The target is a NIPSNAP domain-containing protein from Pseudomonadota.

Target sequence: MIYDHRTYCCTPGTIAKHMKLYADHGWETQRRHLGDPVVYGAVETGDVNSYVHIWVFEDAADRARKREAMKNDPDWQAYLAKSAEAGYLVHQVNKILVPAPFFTG

Starting antibody Fv, numbered sequentially along each chain: VH: QVQLVQSGAEVKKPGASVKVSCKAFGYTFTSHLMHWVRQAPGQGLEWVGWINIKRDYTRYAQKFQGRVTMTRDTSISTAYMELSRLRSDDTAVYYCARGMFIDPGALDSWGQGTMVTVSS VL: DIQMTQSPSSVSASVGDRVTIACQASQYVDDLLNWYQQRPGKAPQLLIYKADDLQSGVPSRFSGSGSGTDFTLTINSLQPEDFATYYCQQTNNENLTFGGGTKLEIK

Computed backbone of the complex, before any changes:
Amino acid sequence: MIYDHRTYCCTPGTIAKHMKLYADHGWETQRRHLGDPVVYGAVETGDVNSYVHIWVFEDAADRARKREAMKNDPDWQAYLAKSAEAGYLVHQVNKILVPAPFFTG
Amino acid sequence: QVQLVQSGAEVKKPGASVKVSCKAFGYTFTSHLMHWVRQAPGQGLEWVGWINIKRDYTRYAQKFQGRVTMTRDTSISTAYMELSRLRSDDTAVYYCARGMFIDPGALDSWGQGTMVTVSS
Amino acid sequence: DIQMTQSPSSVSASVGDRVTIACQASQYVDDLLNWYQQRPGKAPQLLIYKADDLQSGVPSRFSGSGSGTDFTLTINSLQPEDFATYYCQQTNNENLTFGGGTKLEIK
Repeated sequence: MIYDHRTYCCTPGTIAKHMKLYADHGWETQRRHLGDPVVYGAVETGDVNSYVHIWVFEDAADRARKREAMKNDPDWQAYLAKSAEAGYLVHQVNKILVPAPFFTG
Repeated sequence: QVQLVQSGAEVKKPGASVKVSCKAFGYTFTSHLMHWVRQAPGQGLEWVGWINIKRDYTRYAQKFQGRVTMTRDTSISTAYMELSRLRSDDTAVYYCARGMFIDPGALDSWGQGTMVTVSS
Repeated sequence: DIQMTQSPSSVSASVGDRVTIACQASQYVDDLLNWYQQRPGKAPQLLIYKADDLQSGVPSRFSGSGSGTDFTLTINSLQPEDFATYYCQQTNNENLTFGGGTKLEIK
């Protein structure tokens, strides 16, 4: 089991607009391919123009298969096009976590 | 057609400052990040930083923090990079480059470059 | 900072050859890896973004692959205009970094 920890940073003042765009056009499609995320939340303190979302996969192969299927989904492609036109996202920082030996979920 | 046109070559002495301009054509200037990248003679590419044109918000590479300032004038669709306390190893071609919508760090249009030479 | 190592530093090839250029990141960069072509005396041009997405107007003989730390640019059926220096670039960090470049020369 691995966690895909994703931090997305938006142009200041646009995180609510970006979240609405995702809710309207991307949320259902991404869940269809990746399942429910473990965490999806906006940063309240610190880098407040960012949000964190964390997804769970069996292993790197499972993640690769599911993300490739999502990439080829026309609904996801349509969301990405809308997100690109809006221009809210300025960068991202992504990392893979493995559970600590004492952590069962 | 997207085009970025930069100011001309500069020769500076150590300790001086330089300000390079980059005028944008053919797209909505405020909708994209503008990056600056430099290339020393015969060497590779080095990212200097970006400016969010709409918000006037910047991010600089750690190496340049405290010496670089990126600004813009949206009324003339022009971005600027100023580098202070110049040293001989700042001699390079300085490029402005536009970030893509879909990947803001991917640089889909580049200026022609501005040679900055720092010599005593 | 994430260090990007390209190999080889230079390669000689003939028109029509298939060429493969490697890029390795010192840390995980997901698929946030871009490829640029720079002809002598010119600004770089984007070829590939997000590891394997071809930029508009780029010939289909260019392709990218990889994720995580190991990435490859492939040029099928090399053409005379492809002799240039190629750079990879990661964007999975606040600080964007480029590889040292791979110079592709005519044999």

Every structure here is computed, and every outcome is inferred from those predictions rather than measured.

Q: What does light N92M, in CDR-L3, do to the starting design?

A: It is predicted to be damaging. The asparagine lies against target V93 and N94 and hydrogen-bonds to the backbone of the latter. Methionine's side chain cannot make that bond, a possible cause, although the mutant cannot be placed reliably on the target. The start remains the running best.

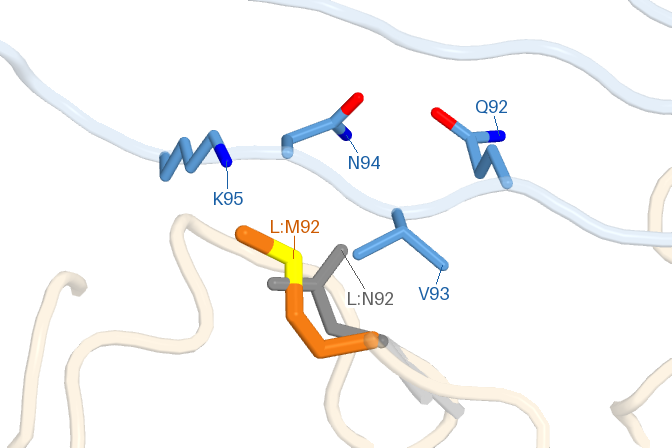
Light N92M laid onto the earlier design's pose, with the old side chain gray, the new one orange and target Q92, V93, N94 and K95 blue. Here and below, any dashes link polar atoms that lie close in one sampled model; some don't hold up in repeat predictions, and the text doesn't count them.

Q: How does light Y28Q fare in CDR-L1?

A: This mutation is also predicted to be damaging, and is dropped. Tyrosine rests along target strand residues N94, K95 and I96, which a flexible glutamine probably covers less well than a broad ring. The mutant's pose is too uncertain to confirm this.

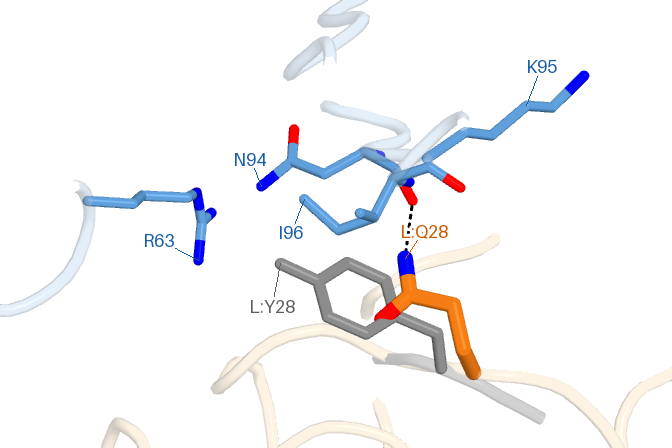
Light Y28Q beside target R63, N94, K95 and I96.

Q: What follows from light D52L, in CDR-L2?

A: The change is predicted to be tolerated, with no gain, so the running best stands. Aspartate forms a salt bridge with target K71, whereas leucine finds no lasting contact. Light D53 pairs with the same lysine, which may make this bridge dispensable.

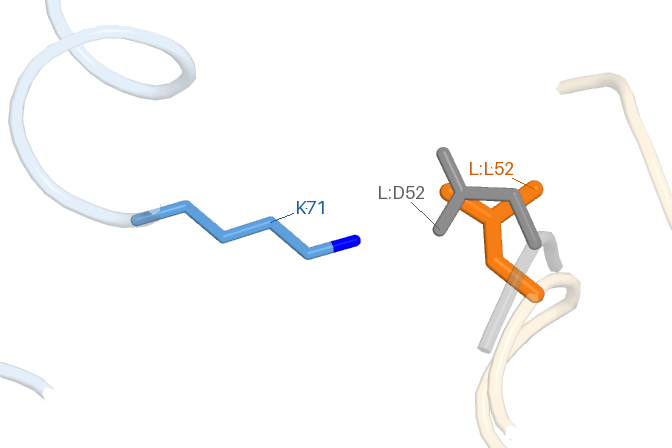
Light D52L with target K71.

Q: And the neighbouring mutation, light D53S?

A: It too is predicted to be tolerated, and is not carried forward. Serine gives up the salt bridge to target K71 and makes nothing steady in its place. Either aspartate can apparently go while the other remains; removing both is untested.

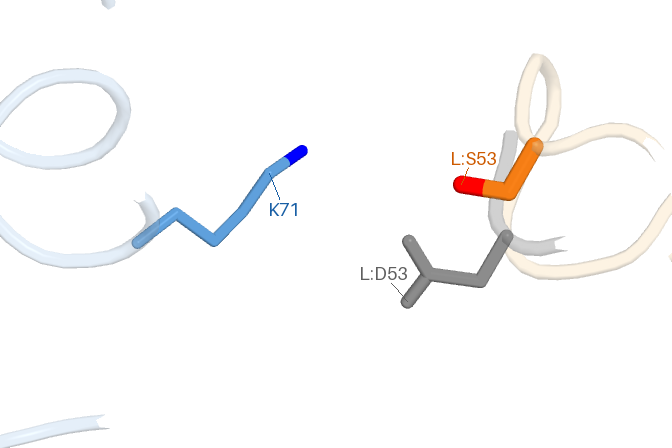
Light D53S with target K71.

Q: What happens when light N92P puts a proline in CDR-L3?

A: The prediction is that it is severely damaging, and the start is retained. No dependable pose emerges. Proline cannot supply asparagine's hydrogen bond to the backbone of target N94, and it also constrains the loop, which could explain a heavier penalty than methionine's.

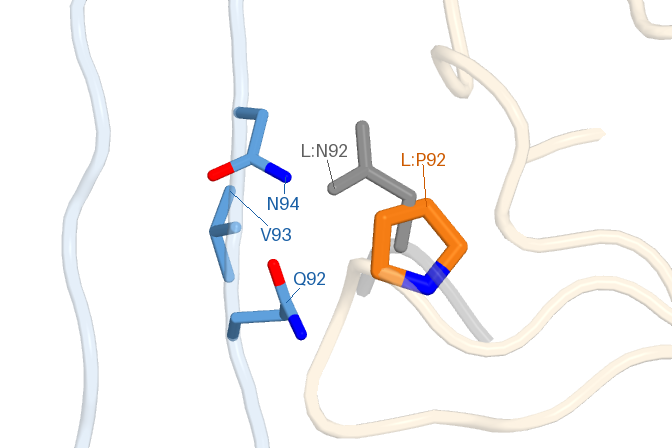
Light N92P laid onto the earlier design's pose, near target Q92, V93 and N94.

Q: How does the design respond to light Q55E, in CDR-L2?

A: The added charge is predicted to be tolerated, leaving the running best unchanged. Neither glutamine nor glutamate keeps in contact with the target, so there is presumably little to gain or lose.

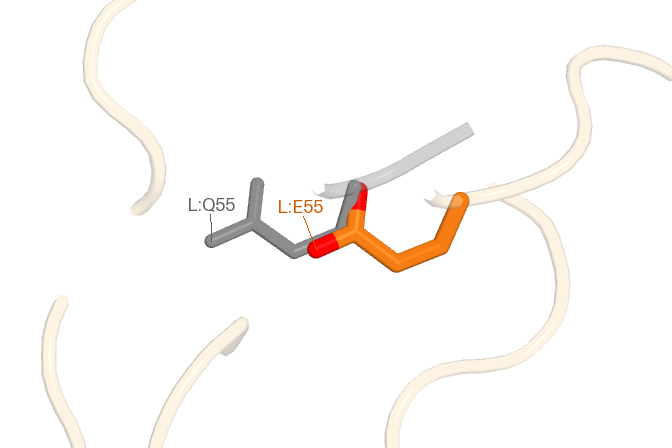
Light Q55E, with no target residue near enough to be drawn.

Q: What is the effect of heavy G105H, in CDR-H3?

A: It is predicted to be strongly advantageous, and this mutant becomes the running best. Glycine has no stable contact, while histidine hydrogen-bonds to the backbone of target V90.

CDR-H2 contacts shift as well. Heavy K54 gains a salt bridge to target E85 and a hydrogen bond to its backbone, and heavy Y57 settles against target V90. Heavy N52 loses its bond to target T11, and heavy R55 is no longer near the like charge of target K17. The histidine may provide an anchor that seats the whole heavy chain better.

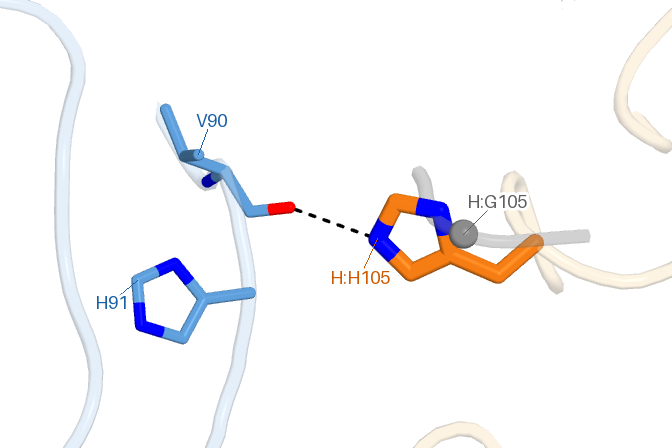
Heavy G105H next to target V90 and H91.

Q: With that histidine in place, what does light E94R do in CDR-L3?

A: The charge reversal is predicted to be advantageous and joins the running best. Both side chains lie against target H91, so the direct contacts do not explain the gain. The glutamate sits near target D47 in the starting design, which makes relief of repulsion a tentative possibility.

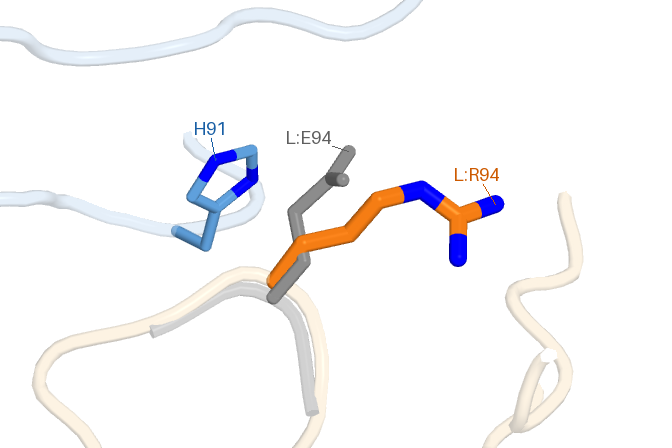
Light E94R beside target H91.

Q: Where does heavy L33F, in CDR-H1, leave the design?

A: Predicted to be advantageous, it is carried forward with heavy G105H and light E94R. Leucine touches target V90 in the start but no longer does so consistently by this stage. The larger phenylalanine reaches it, plausibly filling a hydrophobic gap. Heavy S31 also gains a hydrogen bond to target E85, and heavy K54 packs against target E85 and A86, while heavy R55 loses a bond to the backbone of target G87.

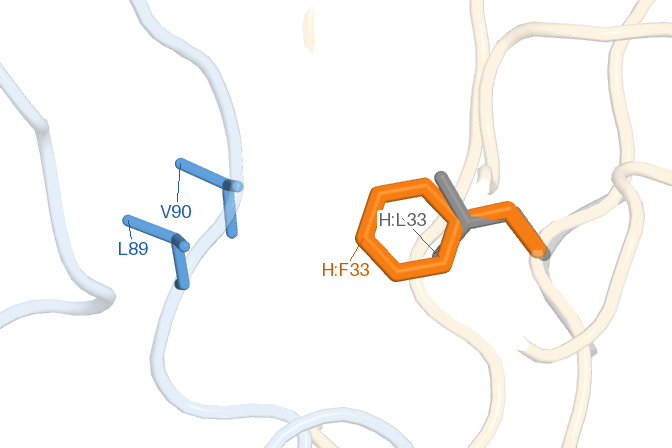
Heavy L33F with target L89 and V90.

Q: What comes of heavy Y57D, in CDR-H2?

A: The swap is predicted to be tolerated but is not adopted. Tyrosine covers target T11, P12 and V90. Aspartate keeps only the threonine contact but adds a hydrogen bond to it, as does heavy N52. These polar contacts may offset the lost packing.

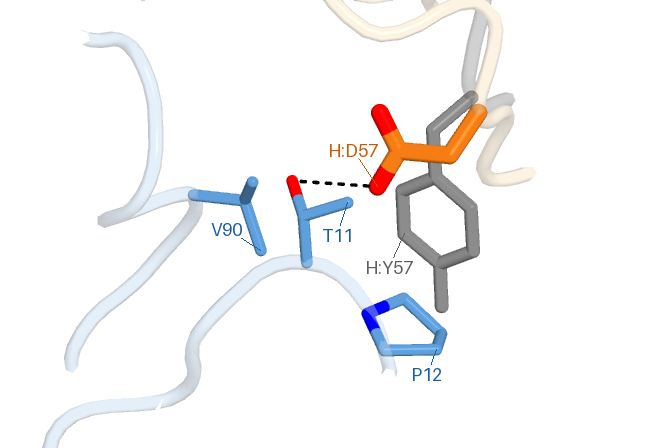
Heavy Y57D among target T11, P12 and V90.

Q: In the same loop, how does heavy R55H compare?

A: It comes out about level, so it is predicted to be tolerated and arginine stays. Histidine preserves the packing against target T11 and Y88 and the hydrogen bond to the backbone of target A86, and also touches target G87. It seems to do much the same job.

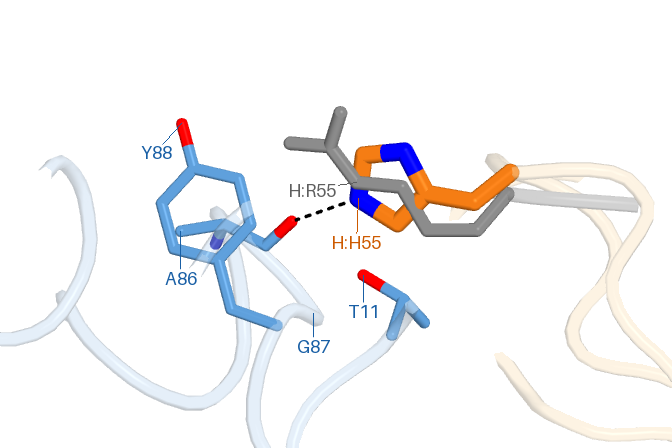
Heavy R55H near target T11, A86, G87 and Y88.

Q: What about a small polar residue in CDR-L3, through light N92T?

A: This is predicted to be highly damaging, and is rejected. Threonine bonds to the target backbone at Q92 instead of N94, and the packing against target V93 and N94 disappears. Light Y28 also loses target K95, while the heavy S31 bond and heavy K54 packing at target E85 go. Polarity alone seems insufficient: asparagine's reach and shape probably matter.

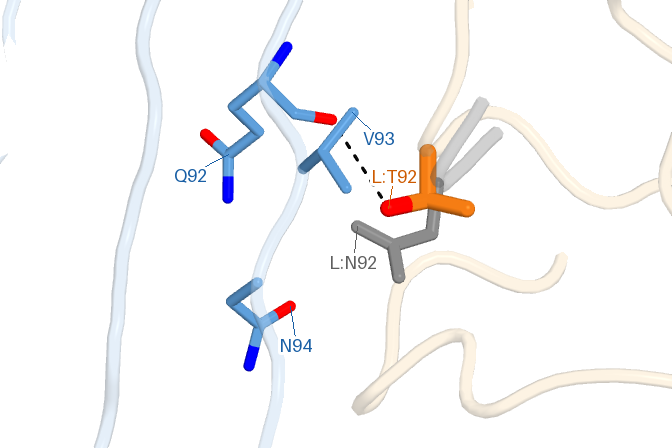
Light N92T alongside target Q92, V93 and N94.

Q: What does heavy R55E do in CDR-H2?

A: Glutamate here is predicted to be damaging, so the running best holds. It still touches target T11 but loses target Y88 and the bond to the backbone of target A86. Histidine keeps both, suggesting that they matter, though the negative charge may also contribute. The heavy S31 bond and heavy K54 packing at target E85 vanish with either mutation, so they cannot explain the difference.

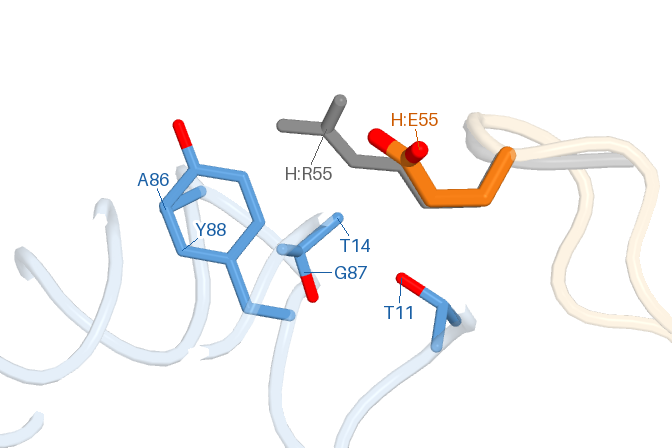
Heavy R55E with target T11, T14, A86, G87 and Y88.

Q: How does heavy R59I, further along CDR-H2, turn out?

A: It is predicted to be tolerated, without displacing the running best. Arginine hydrogen-bonds to target H91, and isoleucine has no persistent partner. That bond appears to add little, perhaps because water can satisfy the same groups.

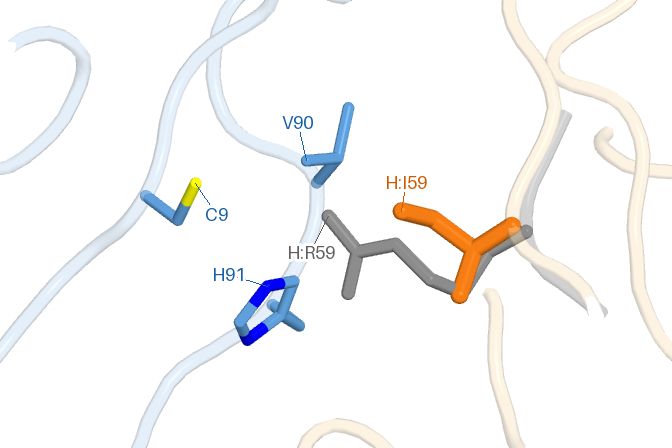
Heavy R59I near target C9, V90 and H91.

Q: What is the result of light N93K, in CDR-L3?

A: Lysine is predicted to be damaging and is left out. Old and new side chains alike only graze target Q92 and V93, so the contacts offer no explanation. An effect on loop shape or local charge is conceivable.

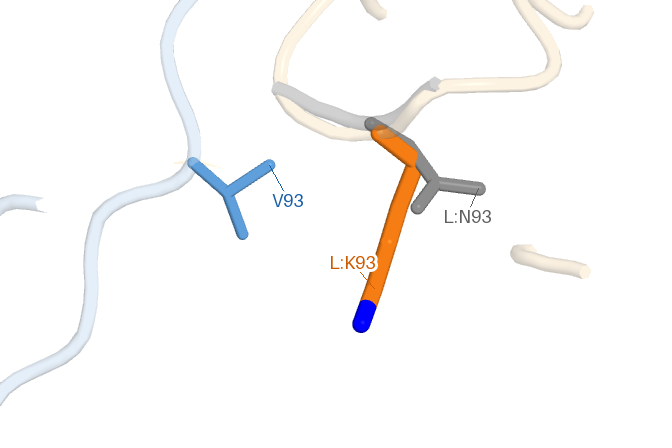
Light N93K beside target V93.

Q: What happens with heavy F101R, in CDR-H3?

A: The mutation is predicted to be damaging, and phenylalanine is kept. Its ring lies on target helix residues A81, A84 and E85, whereas arginine merely brushes the last two. Heavy I102 loses target A81, and the heavy S31 bond and heavy K54 packing at target E85 also go. This alanine-rich patch seems to prefer a hydrophobic face, despite the nearby glutamate.

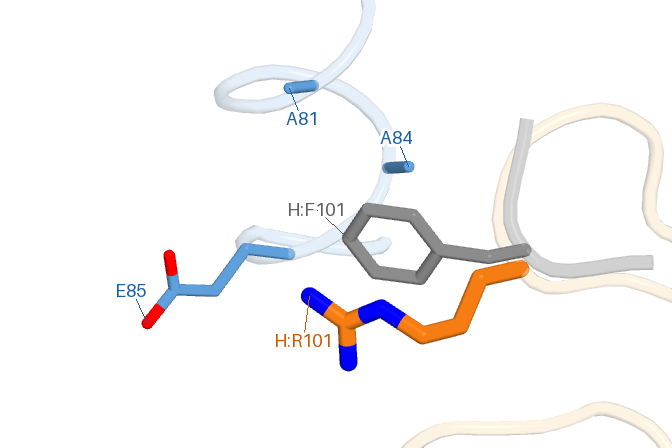
Heavy F101R with target A81, A84 and E85.

Q: How does the design take light D30T, in CDR-L1?

A: The change is predicted to be severely damaging and is discarded. Aspartate forms salt bridges with target R6 and R63, and both touches and hydrogen-bonds to target N94. Threonine manages only a hydrogen bond to target R63 and packing against target N94. A neutral hydroxyl is probably a poor substitute for a carboxylate shared by two arginines.

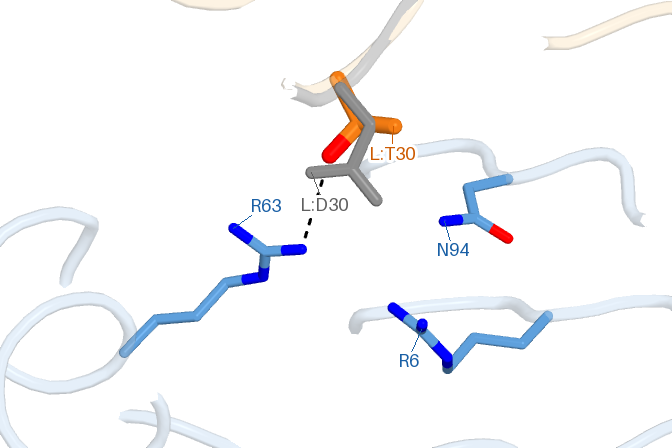
Light D30T among target R6, R63 and N94.

Q: What does heavy N52Q, in CDR-H2, change?

A: Very little: it is predicted to be tolerated, and the running best stays. Both amides hydrogen-bond to the backbone of target G87, so the site appears to have room for the extra methylene. The heavy S31 bond and heavy K54 packing at target E85 are lost without evident cost.

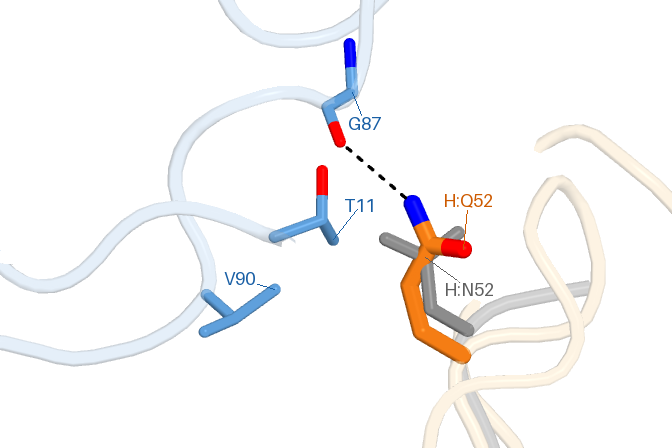
Heavy N52Q near target T11, G87 and V90.

The best design overall carries heavy G105H, heavy L33F and light E94R. Together they are predicted to be strongly advantageous over the start, and the interface is modelled with confidence.

Final design: VH: QVQLVQSGAEVKKPGASVKVSCKAFGYTFTSHFMHWVRQAPGQGLEWVGWINIKRDYTRYAQKFQGRVTMTRDTSISTAYMELSRLRSDDTAVYYCARGMFIDPHALDSWGQGTMVTVSS VL: DIQMTQSPSSVSASVGDRVTIACQASQYVDDLLNWYQQRPGKAPQLLIYKADDLQSGVPSRFSGSGSGTDFTLTINSLQPEDFATYYCQQTNNRNLTFGGGTKLEIK

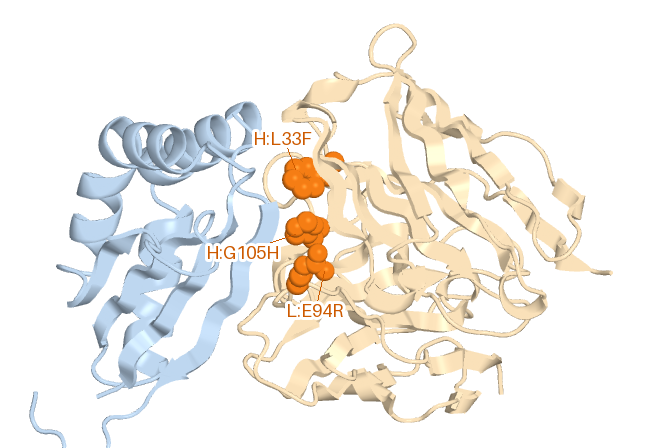
The whole final complex, with the target pale blue, the binder pale orange and the side chains that differ from the start as orange spheres.

On the light chain, the predictions favor a close chemical match to the target strand around N94 and the nearby arginines. That means aspartate at light 30 for target R6 and R63, asparagine at light 92 for the strand's backbone, and tyrosine's ring at light 28. Arginine is preferred to glutamate at light 94, and asparagine to lysine at light 93, for unclear reasons.

On the heavy chain, they favor histidine at 105 to bond with the backbone of target V90, phenylalanine at 33 to pack against that valine, and phenylalanine at 101 on the target helix. Heavy 55 does best with a side chain that reaches target A86 and Y88, as arginine and histidine do.

Light 52, 53 and 55 and heavy 52, 57 and 59 each accept the one substitution tried. The predictions argue against glutamate at heavy 55 and against trading the rings at light 28 or heavy 101 for flexible polar side chains. Above all, they argue against giving up the carboxylate of light D30 or the amide of light N92.